Designing a minibinder for a putative aspartyl/asparaginyl beta-hydroxylase

How can a small protein cover exposed hydrophobic side chains while also satisfying the charged groups around them? That is the problem on this largely helical, glutamate-rich face of a putative aspartyl/asparaginyl beta-hydroxylase from unclassified Candidatus Dadabacteria. All structures here are computer models, and the binding outcomes are predicted from them, not measured.

The target sequence, possibly a single domain of the protein: MYSEGYSNLSQGKYKDAREQFELFISKYPNSSKAPDAQYWIAETYYREGNFEEAILEFQGFIEAYPRDSKVPLAYLKQGLSLINIGRKEEARIFLQTLIDKYPQSEEAKVAQEKLKGLAGKR

The starting binder, 71 residues long: SPARARFFARERVRFTAGSRRELGPAVSRREIVVQFLLFIHRVKQQGPDADVEAVFRRHFAEFVREFRASQ

Predicted structure:
């Protein structure tokens, strides 16, 4: 289930990957891999350009696994998704939230650079 | 705070297909997602609230399901 989901993800078979990750989480909700499987579901939507779905799934990940090491990355991907749908002002809000909550993260550094780019394009 | 949790539950209903009347028929799926995300952000800025978190967890999955069904 998890390994098949990841293999499908690597092949760009995003719907098949989501199905395998969803089945894995349903059957093994307490697995140490469940947070990663949930993250990958959101990432598949992001990679196929389904940014509205990606935003929702990244939010679901953050709420389910608030202490997971991928939380800063999920915030960053939400901000990038908002940029991709033309919602730059909202993206600023969520990128700033990432910076405020995780100021030492690599993702916060990326968010700072993104905010500079948005300000230049007012 | 049971009051905050009840408020959150009521506000969340505004974003479902059954509550589109409050958002207006011209509201795009994109706008629905963005407004829901902003609503979550606003609620969380008020600080942690165990009652709100319990209601949120229950209703978030319902919102996503209804959003996907509405195409």

The binder lays its second helix across the site, with support from its third. Each step makes one or more replacements in the current lead, the best design so far, and is judged against it.

1. What happens with arginine in place of Glu31, on the binder's second helix? The replacement is predicted to be harmful. Glu31 forms a salt bridge with the target's Arg87, and the variant has no reliable bound model. Putting like charges together is the likely cause, and Glu31 stays.

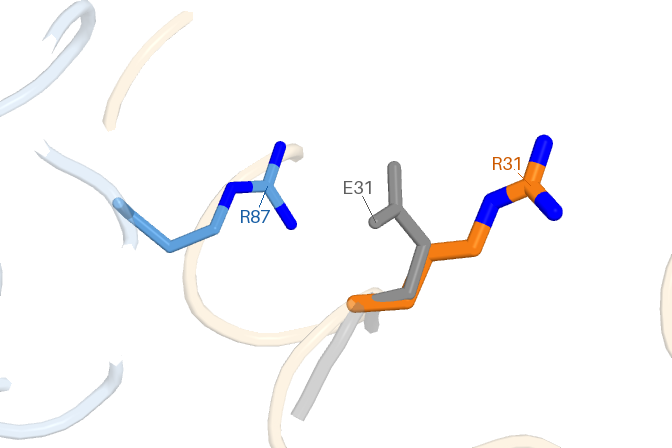
Arginine in place of Glu31 near Arg87, with the old side chain in gray, the new one in orange and the target in blue. Dashes in these pictures mark polar contacts in a single prediction; the text goes by what most predictions agree on, which may be fewer bonds.

2. How does the binder fare with methionine in place of Arg29, tyrosine in place of Leu37 and leucine in place of Phe60? Together they are predicted to be very harmful. In the current lead, Arg29 pairs with the target's Glu53, Leu37 nestles among Ile55, Gln59, Leu82 and Phe94, and Phe60 rests on Gln59 and Gly60. The variant cannot be placed with confidence. Lost charge pairing, crowding or thinner packing could each contribute, and none of the replacements is kept.

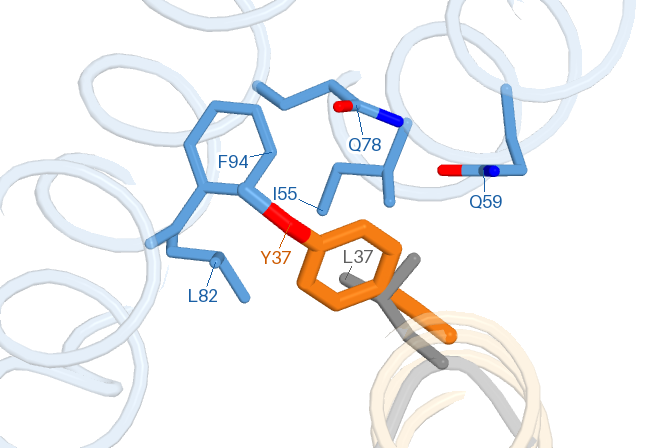
Tyrosine in place of Leu37, with the target's Ile55, Gln59, Gln78, Leu82 and Phe94.

3. What does tryptophan in place of Phe56 do on the third helix? It is predicted to be harmless, though no real improvement. Both rings lie against the target's Glu63, and tryptophan, which has a ring NH, adds a hydrogen bond to it. The extra bond brings no evident gain, so Phe56 remains.

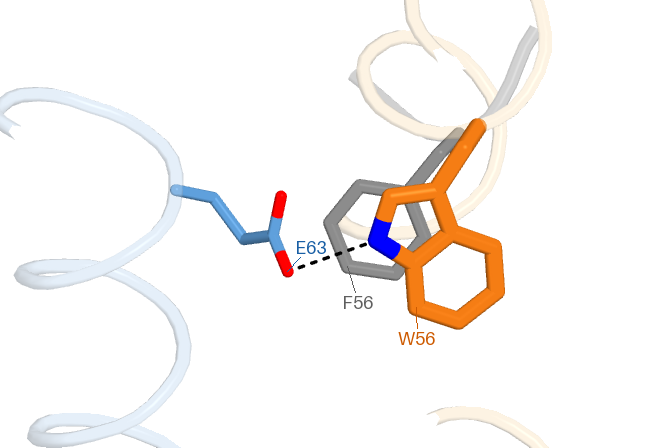
Tryptophan in place of Phe56, beside the target's Glu63.

4. And valine in place of His41, on the second helix? This is predicted to be very harmful. His41 leans on the target's Ile93 and Phe94, while the valine variant finds no convincing way to bind. Valine is hydrophobic like those partners, but may be too short to reach them. The current lead stands.

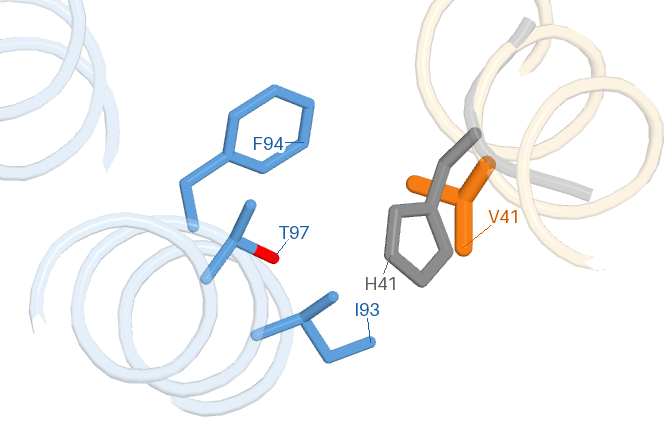
Valine in place of His41, with the target's Ile93, Phe94 and Thr97.

5. What comes of tryptophan in place of Arg30, tyrosine in place of Ile40 and lysine in place of Arg68? The set is predicted to be harmful. Arg30 lies along the target's Glu52 and Ile85 and pairs with the glutamate, Ile40 meets Gln59, and Arg68 forms salt bridges with Glu53 and Glu57. The variant's placement is uncertain. Tryptophan gives up a charge and both aromatics add bulk, but no single replacement can be blamed, and all are dropped.

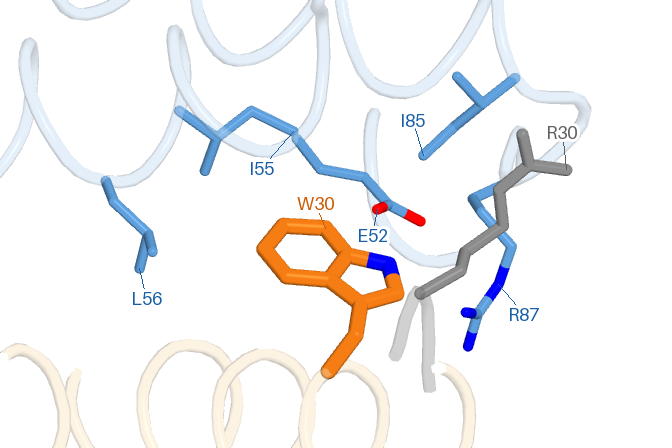
Tryptophan in place of Arg30, with the target's Glu52, Ile55, Leu56, Ile85 and Arg87.

6. What is the effect of glutamine in place of Val33, on the second helix? The effect is predicted to be severely harmful. Val33 fits against the target's Glu52, Ile55 and Leu56, and no dependable complex emerges with glutamine. A longer, polar side chain probably suits this close, largely hydrophobic spot poorly, so valine stays.

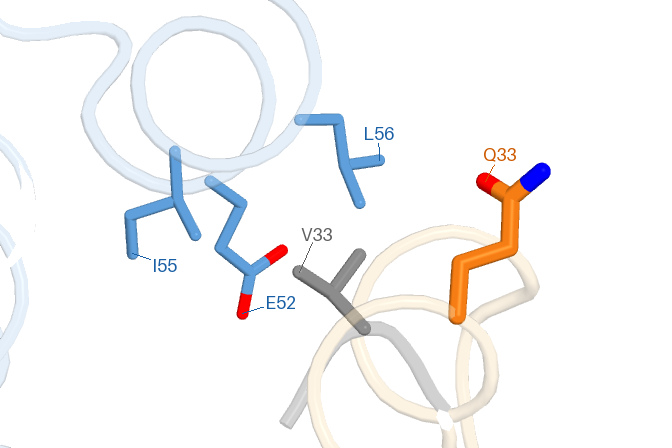
Glutamine in place of Val33, with the target's Glu52, Ile55 and Leu56.

7. How about aspartate in place of Ser1, lysine in place of His41 and leucine in place of Lys44? This combination is predicted to be very helpful, and it becomes the current lead. Ser1, at the binder's tip, has no steady partner, whereas Asp1 touches the target's Pro66 and makes backbone-to-backbone hydrogen bonds with Glu63 and Ala64. Lys41 keeps histidine's contacts with Ile93 and Phe94 and adds a hydrogen bond to Thr97. Leu44 gives up the salt bridge to Glu63 and only grazes that residue and Gln59.

Elsewhere, the binder's Arg4 now pairs with Glu63 and lies against Pro66, while its Phe56 and Phe60 lose their contacts. The first helix seems to take over from the third, though the credit cannot be divided among the replacements.

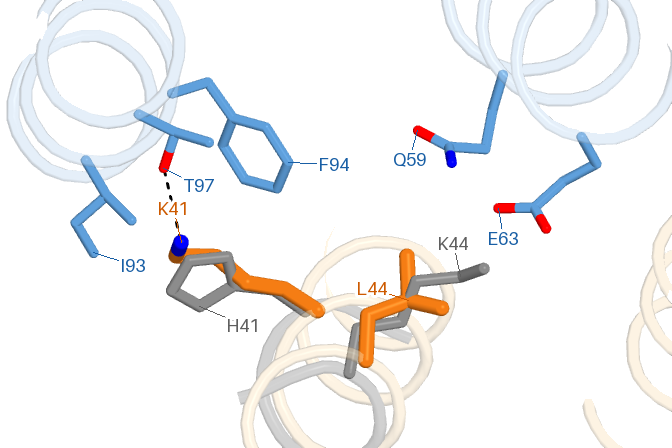
Lysine in place of His41 and leucine in place of Lys44, with the target's Gln59, Glu63, Ile93, Phe94 and Thr97.

8. What follows from isoleucine in place of Leu38, on the second helix? The swap is predicted to be very harmful. Leu38 rests against the target's Glu90, and with its isomer the binding arrangement becomes doubtful. Branching nearer the backbone may spoil the fit or the helix, but the contacts do not explain so large a loss. Leucine is retained.

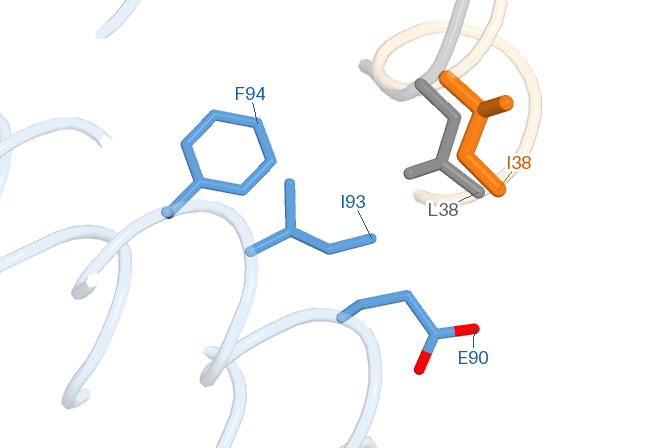
Isoleucine in place of Leu38, with the target's Glu90, Ile93 and Phe94.

9. What about isoleucine in place of Asp1, leucine in place of Ala5 and tyrosine in place of Leu37? The trio is predicted to be very harmful and is discarded. In the current lead, Asp1 holds the target's backbone near Pro66, Ala5 touches Ala64, and Leu37 sits against Ile55, Gln59 and Phe94. The variant yields no trustworthy complex. Tyr37 also appears in step 2, which raises a suspicion of crowding, but it is not tested alone in either.

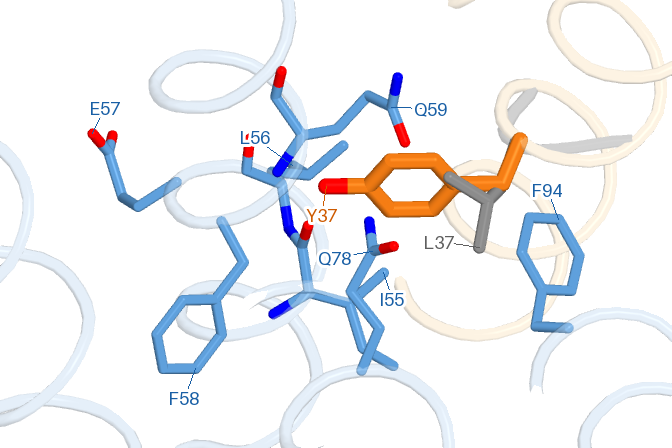
Tyrosine in place of Leu37, overlaid on the earlier design's pose, with target residues including Ile55, Gln59, Gln78 and Phe94.

10. How does threonine in place of Lys41 compare? It is predicted to be harmful, so lysine stays. Threonine only brushes the target's Ile93 and Phe94 and lacks the hydrogen bond to Thr97. The binder's Val33 also loses touch with Glu52 and Ile55. Together with the valine result, this suggests that position 41 needs more reach than a short, branched side chain offers.

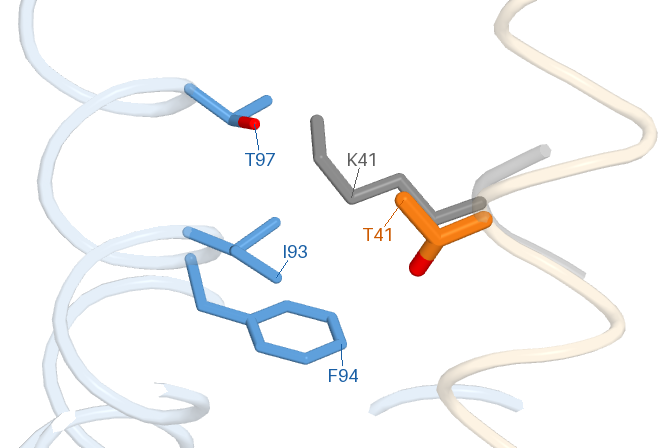
Threonine in place of Lys41, with the target's Ile93, Phe94 and Thr97.

11. What does glutamate in place of Phe36 bring to the second helix? The change is predicted to be strongly harmful. Phe36 covers the target's Leu56, whereas Glu36 forms a salt bridge with Arg87, with the binder in a different pose. The new ion pair apparently cannot make up for the lost hydrophobic contact and original fit. Phe36 is kept.

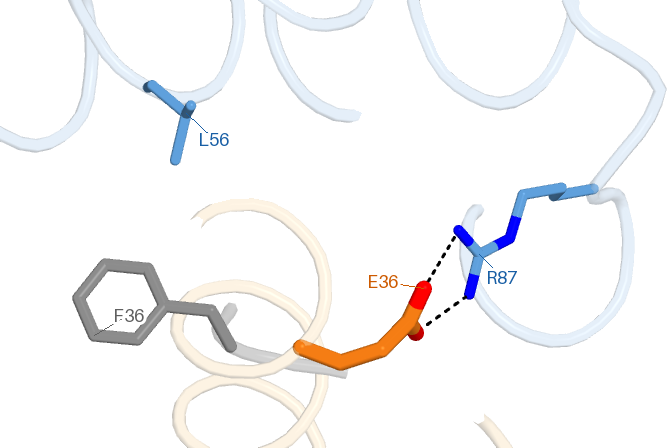
Glutamate in place of Phe36, with the target's Leu56 and Arg87.

12. What happens on the first helix with leucine in place of Phe8? This is predicted to be very harmful, and the current lead holds. Phe8 lies over the target's Gln59, Gly60 and Glu63, while the leucine variant has no well-defined bound position. Glycine leaves a shallow opening on a helix, which a broad ring probably covers better than leucine can.

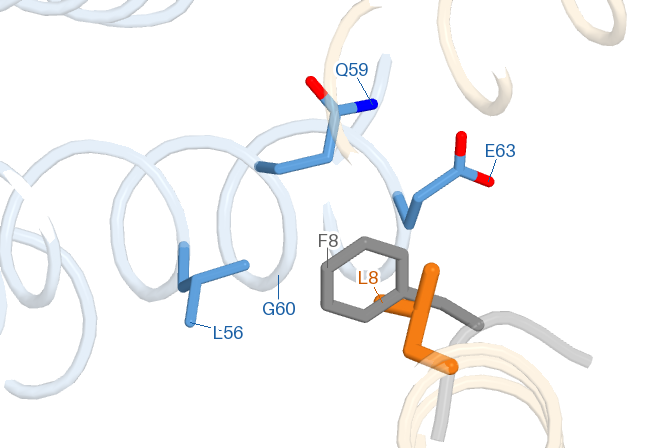
Leucine in place of Phe8, with the target's Leu56, Gln59, Gly60 and Glu63.

13. What does leucine in place of Ala5 do by itself? Alone, it is predicted to be harmful. Leucine keeps alanine's contact with the target's Ala64 and also reaches Gln38 and Gly60. However, the binder's Asp1 loses its backbone bond to Glu63, and both Asp1 and Arg4 leave Pro66. The added bulk seems to prop the binder's tip away, so Ala5 remains.

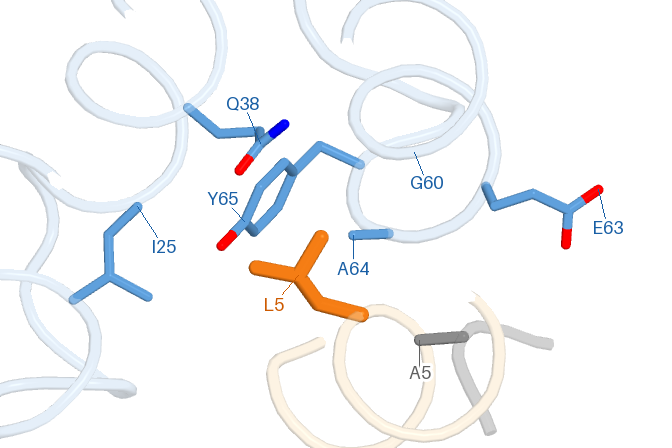
Leucine in place of Ala5, with target residues including Gln38, Gly60, Glu63 and Ala64.

14. And glutamate in place of Arg4, also on the first helix? The reversal is predicted to be very harmful. Arg4 lies against the target's Glu63 and Pro66 and forms a salt bridge with the former. No credible complex is found for the variant, plausibly because two carboxylates would now face each other. Arginine stays.

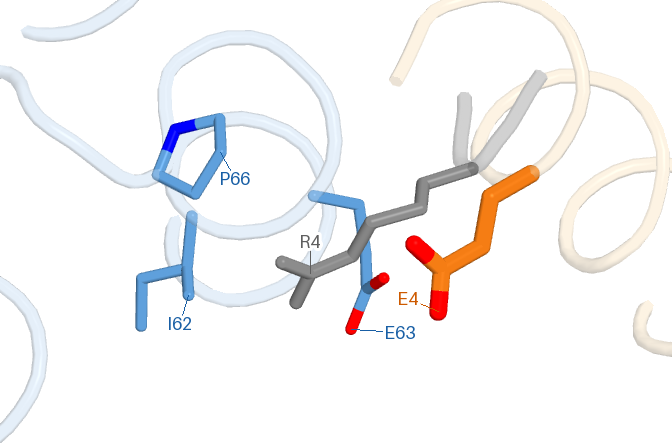
Glutamate in place of Arg4, overlaid on the earlier design's pose, with the target's Ile62, Glu63 and Pro66.

15. How does lysine in place of Leu37 fare? It is predicted to be severely harmful and is not kept. Leu37 tucks against the target's Ile55, Gln59 and Phe94, and with lysine the binder cannot be positioned reliably. Burying a charge in this mostly hydrophobic pocket is probably too costly, however acidic the wider surface.

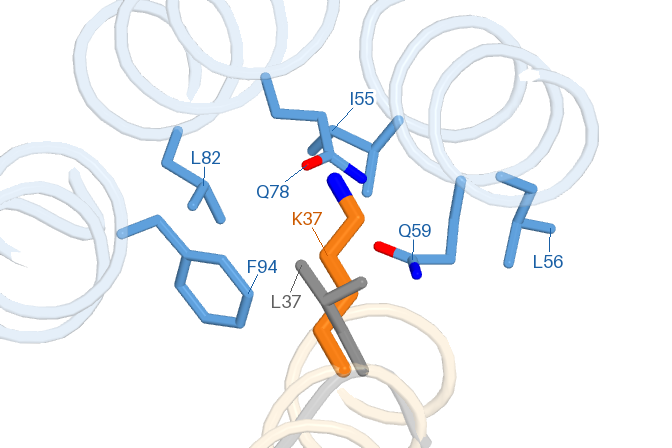
Lysine in place of Leu37, overlaid on the earlier design's pose, with target residues including Ile55, Gln59, Leu82 and Phe94.

16. What results from tyrosine in place of Phe8? The replacement is predicted to be helpful and enters the current lead. The ring still covers the target's Gln59, Gly60 and Glu63, and tyrosine adds a hydrogen bond to the backbone of Leu56. Set beside the leucine result, this suggests that the ring supplies the fit and the hydroxyl adds an anchor.

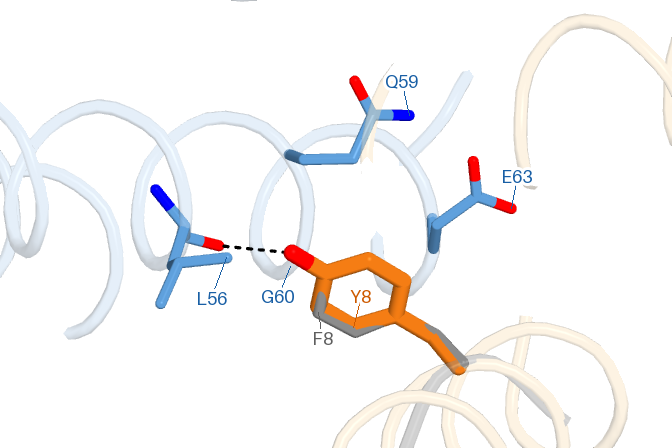
Tyrosine in place of Phe8, with the target's Leu56, Gln59, Gly60 and Glu63.

17. What about asparagine in place of Leu44, on the second helix? This is predicted to be helpful and is carried forward. Where leucine hardly meets the target's Gln59 and Glu63, asparagine hydrogen-bonds to Glu63. The binder's Leu37 also gains contact with Gln78 and Leu82, although its Arg4 slips off Pro66. A hydrogen-bond donor seems a better neighbor for the carboxylate than a hydrocarbon.

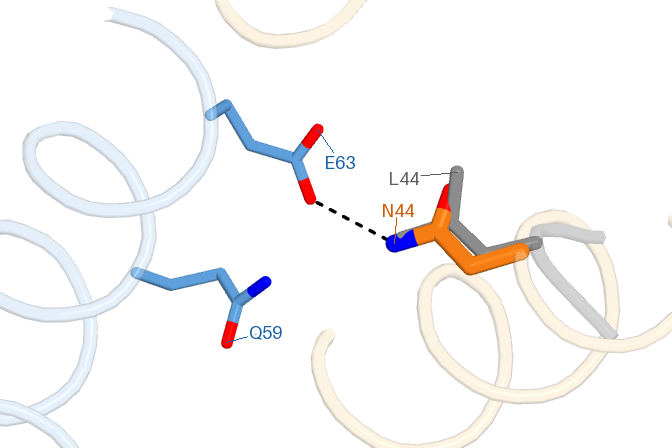
Asparagine in place of Leu44, with the target's Gln59 and Glu63.

18. How does histidine in place of Asn44 compare? The exchange is predicted to be harmless, with no clear advantage. Histidine keeps the hydrogen bond to the target's Glu63 and also rests against it, and the binder's Arg4 regains Pro66. The shared hydrogen bond may matter more than the extra packing, and Asn44 stays.

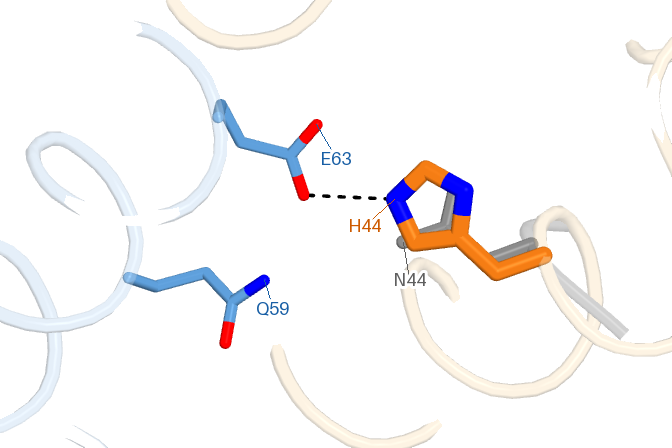
Histidine in place of Asn44, with the target's Gln59 and Glu63.

The best design overall comes from step 17 and differs from the start by Asp1, Tyr8, Lys41 and Asn44. It is predicted to bind far better than the starting binder, and its interface is modeled with confidence.

Its sequence: DPARARFYARERVRFTAGSRRELGPAVSRREIVVQFLLFIKRVNQQGPDADVEAVFRRHFAEFVREFRASQ

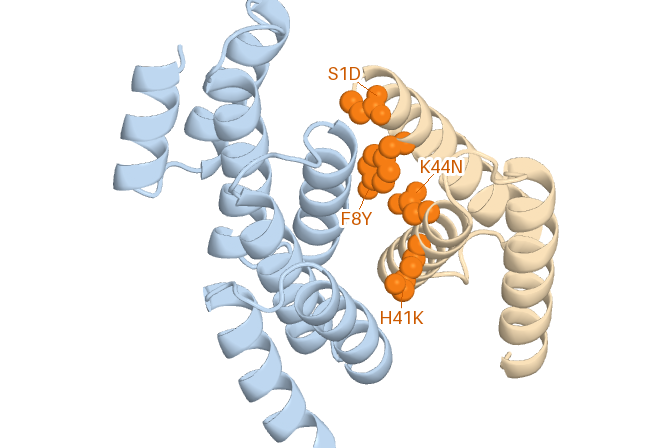
The whole final complex, with the target in pale blue, the binder in pale orange and the side chains that differ from the start as orange spheres.

What does this target want from a binder? The predictions favor a hydrophobic center on the second helix, with Val33, Phe36 and Leu37 covering the target's Ile55, Leu56, Leu82 and Phe94, and Leu38 beside Glu90. Binder position 41 does best with a long side chain such as lysine, which spans Ile93 and Phe94 to reach Thr97. Position 44 favors a donor to Glu63, either asparagine or histidine, over leucine. On the first helix, a small residue at position 5 and tyrosine at position 8 suit the flat stretch around the target's Gly60 and Ala64, with the binder's tip bonded to the backbone nearby.

Around the edge, the models favor complementary charges, notably the binder's Arg4 against Glu63 and its Glu31 against Arg87. Its Arg12, Arg29 and Arg30 also pair with the target's acidic cluster of Glu52, Glu53 and Glu57, though none is tested alone. The predictions argue against reversing the charge at binder positions 4 or 31, putting polar or charged groups at 33, 36 or 37, using short branched residues at 41 or isoleucine at 38, enlarging position 5, and giving up the ring at position 8.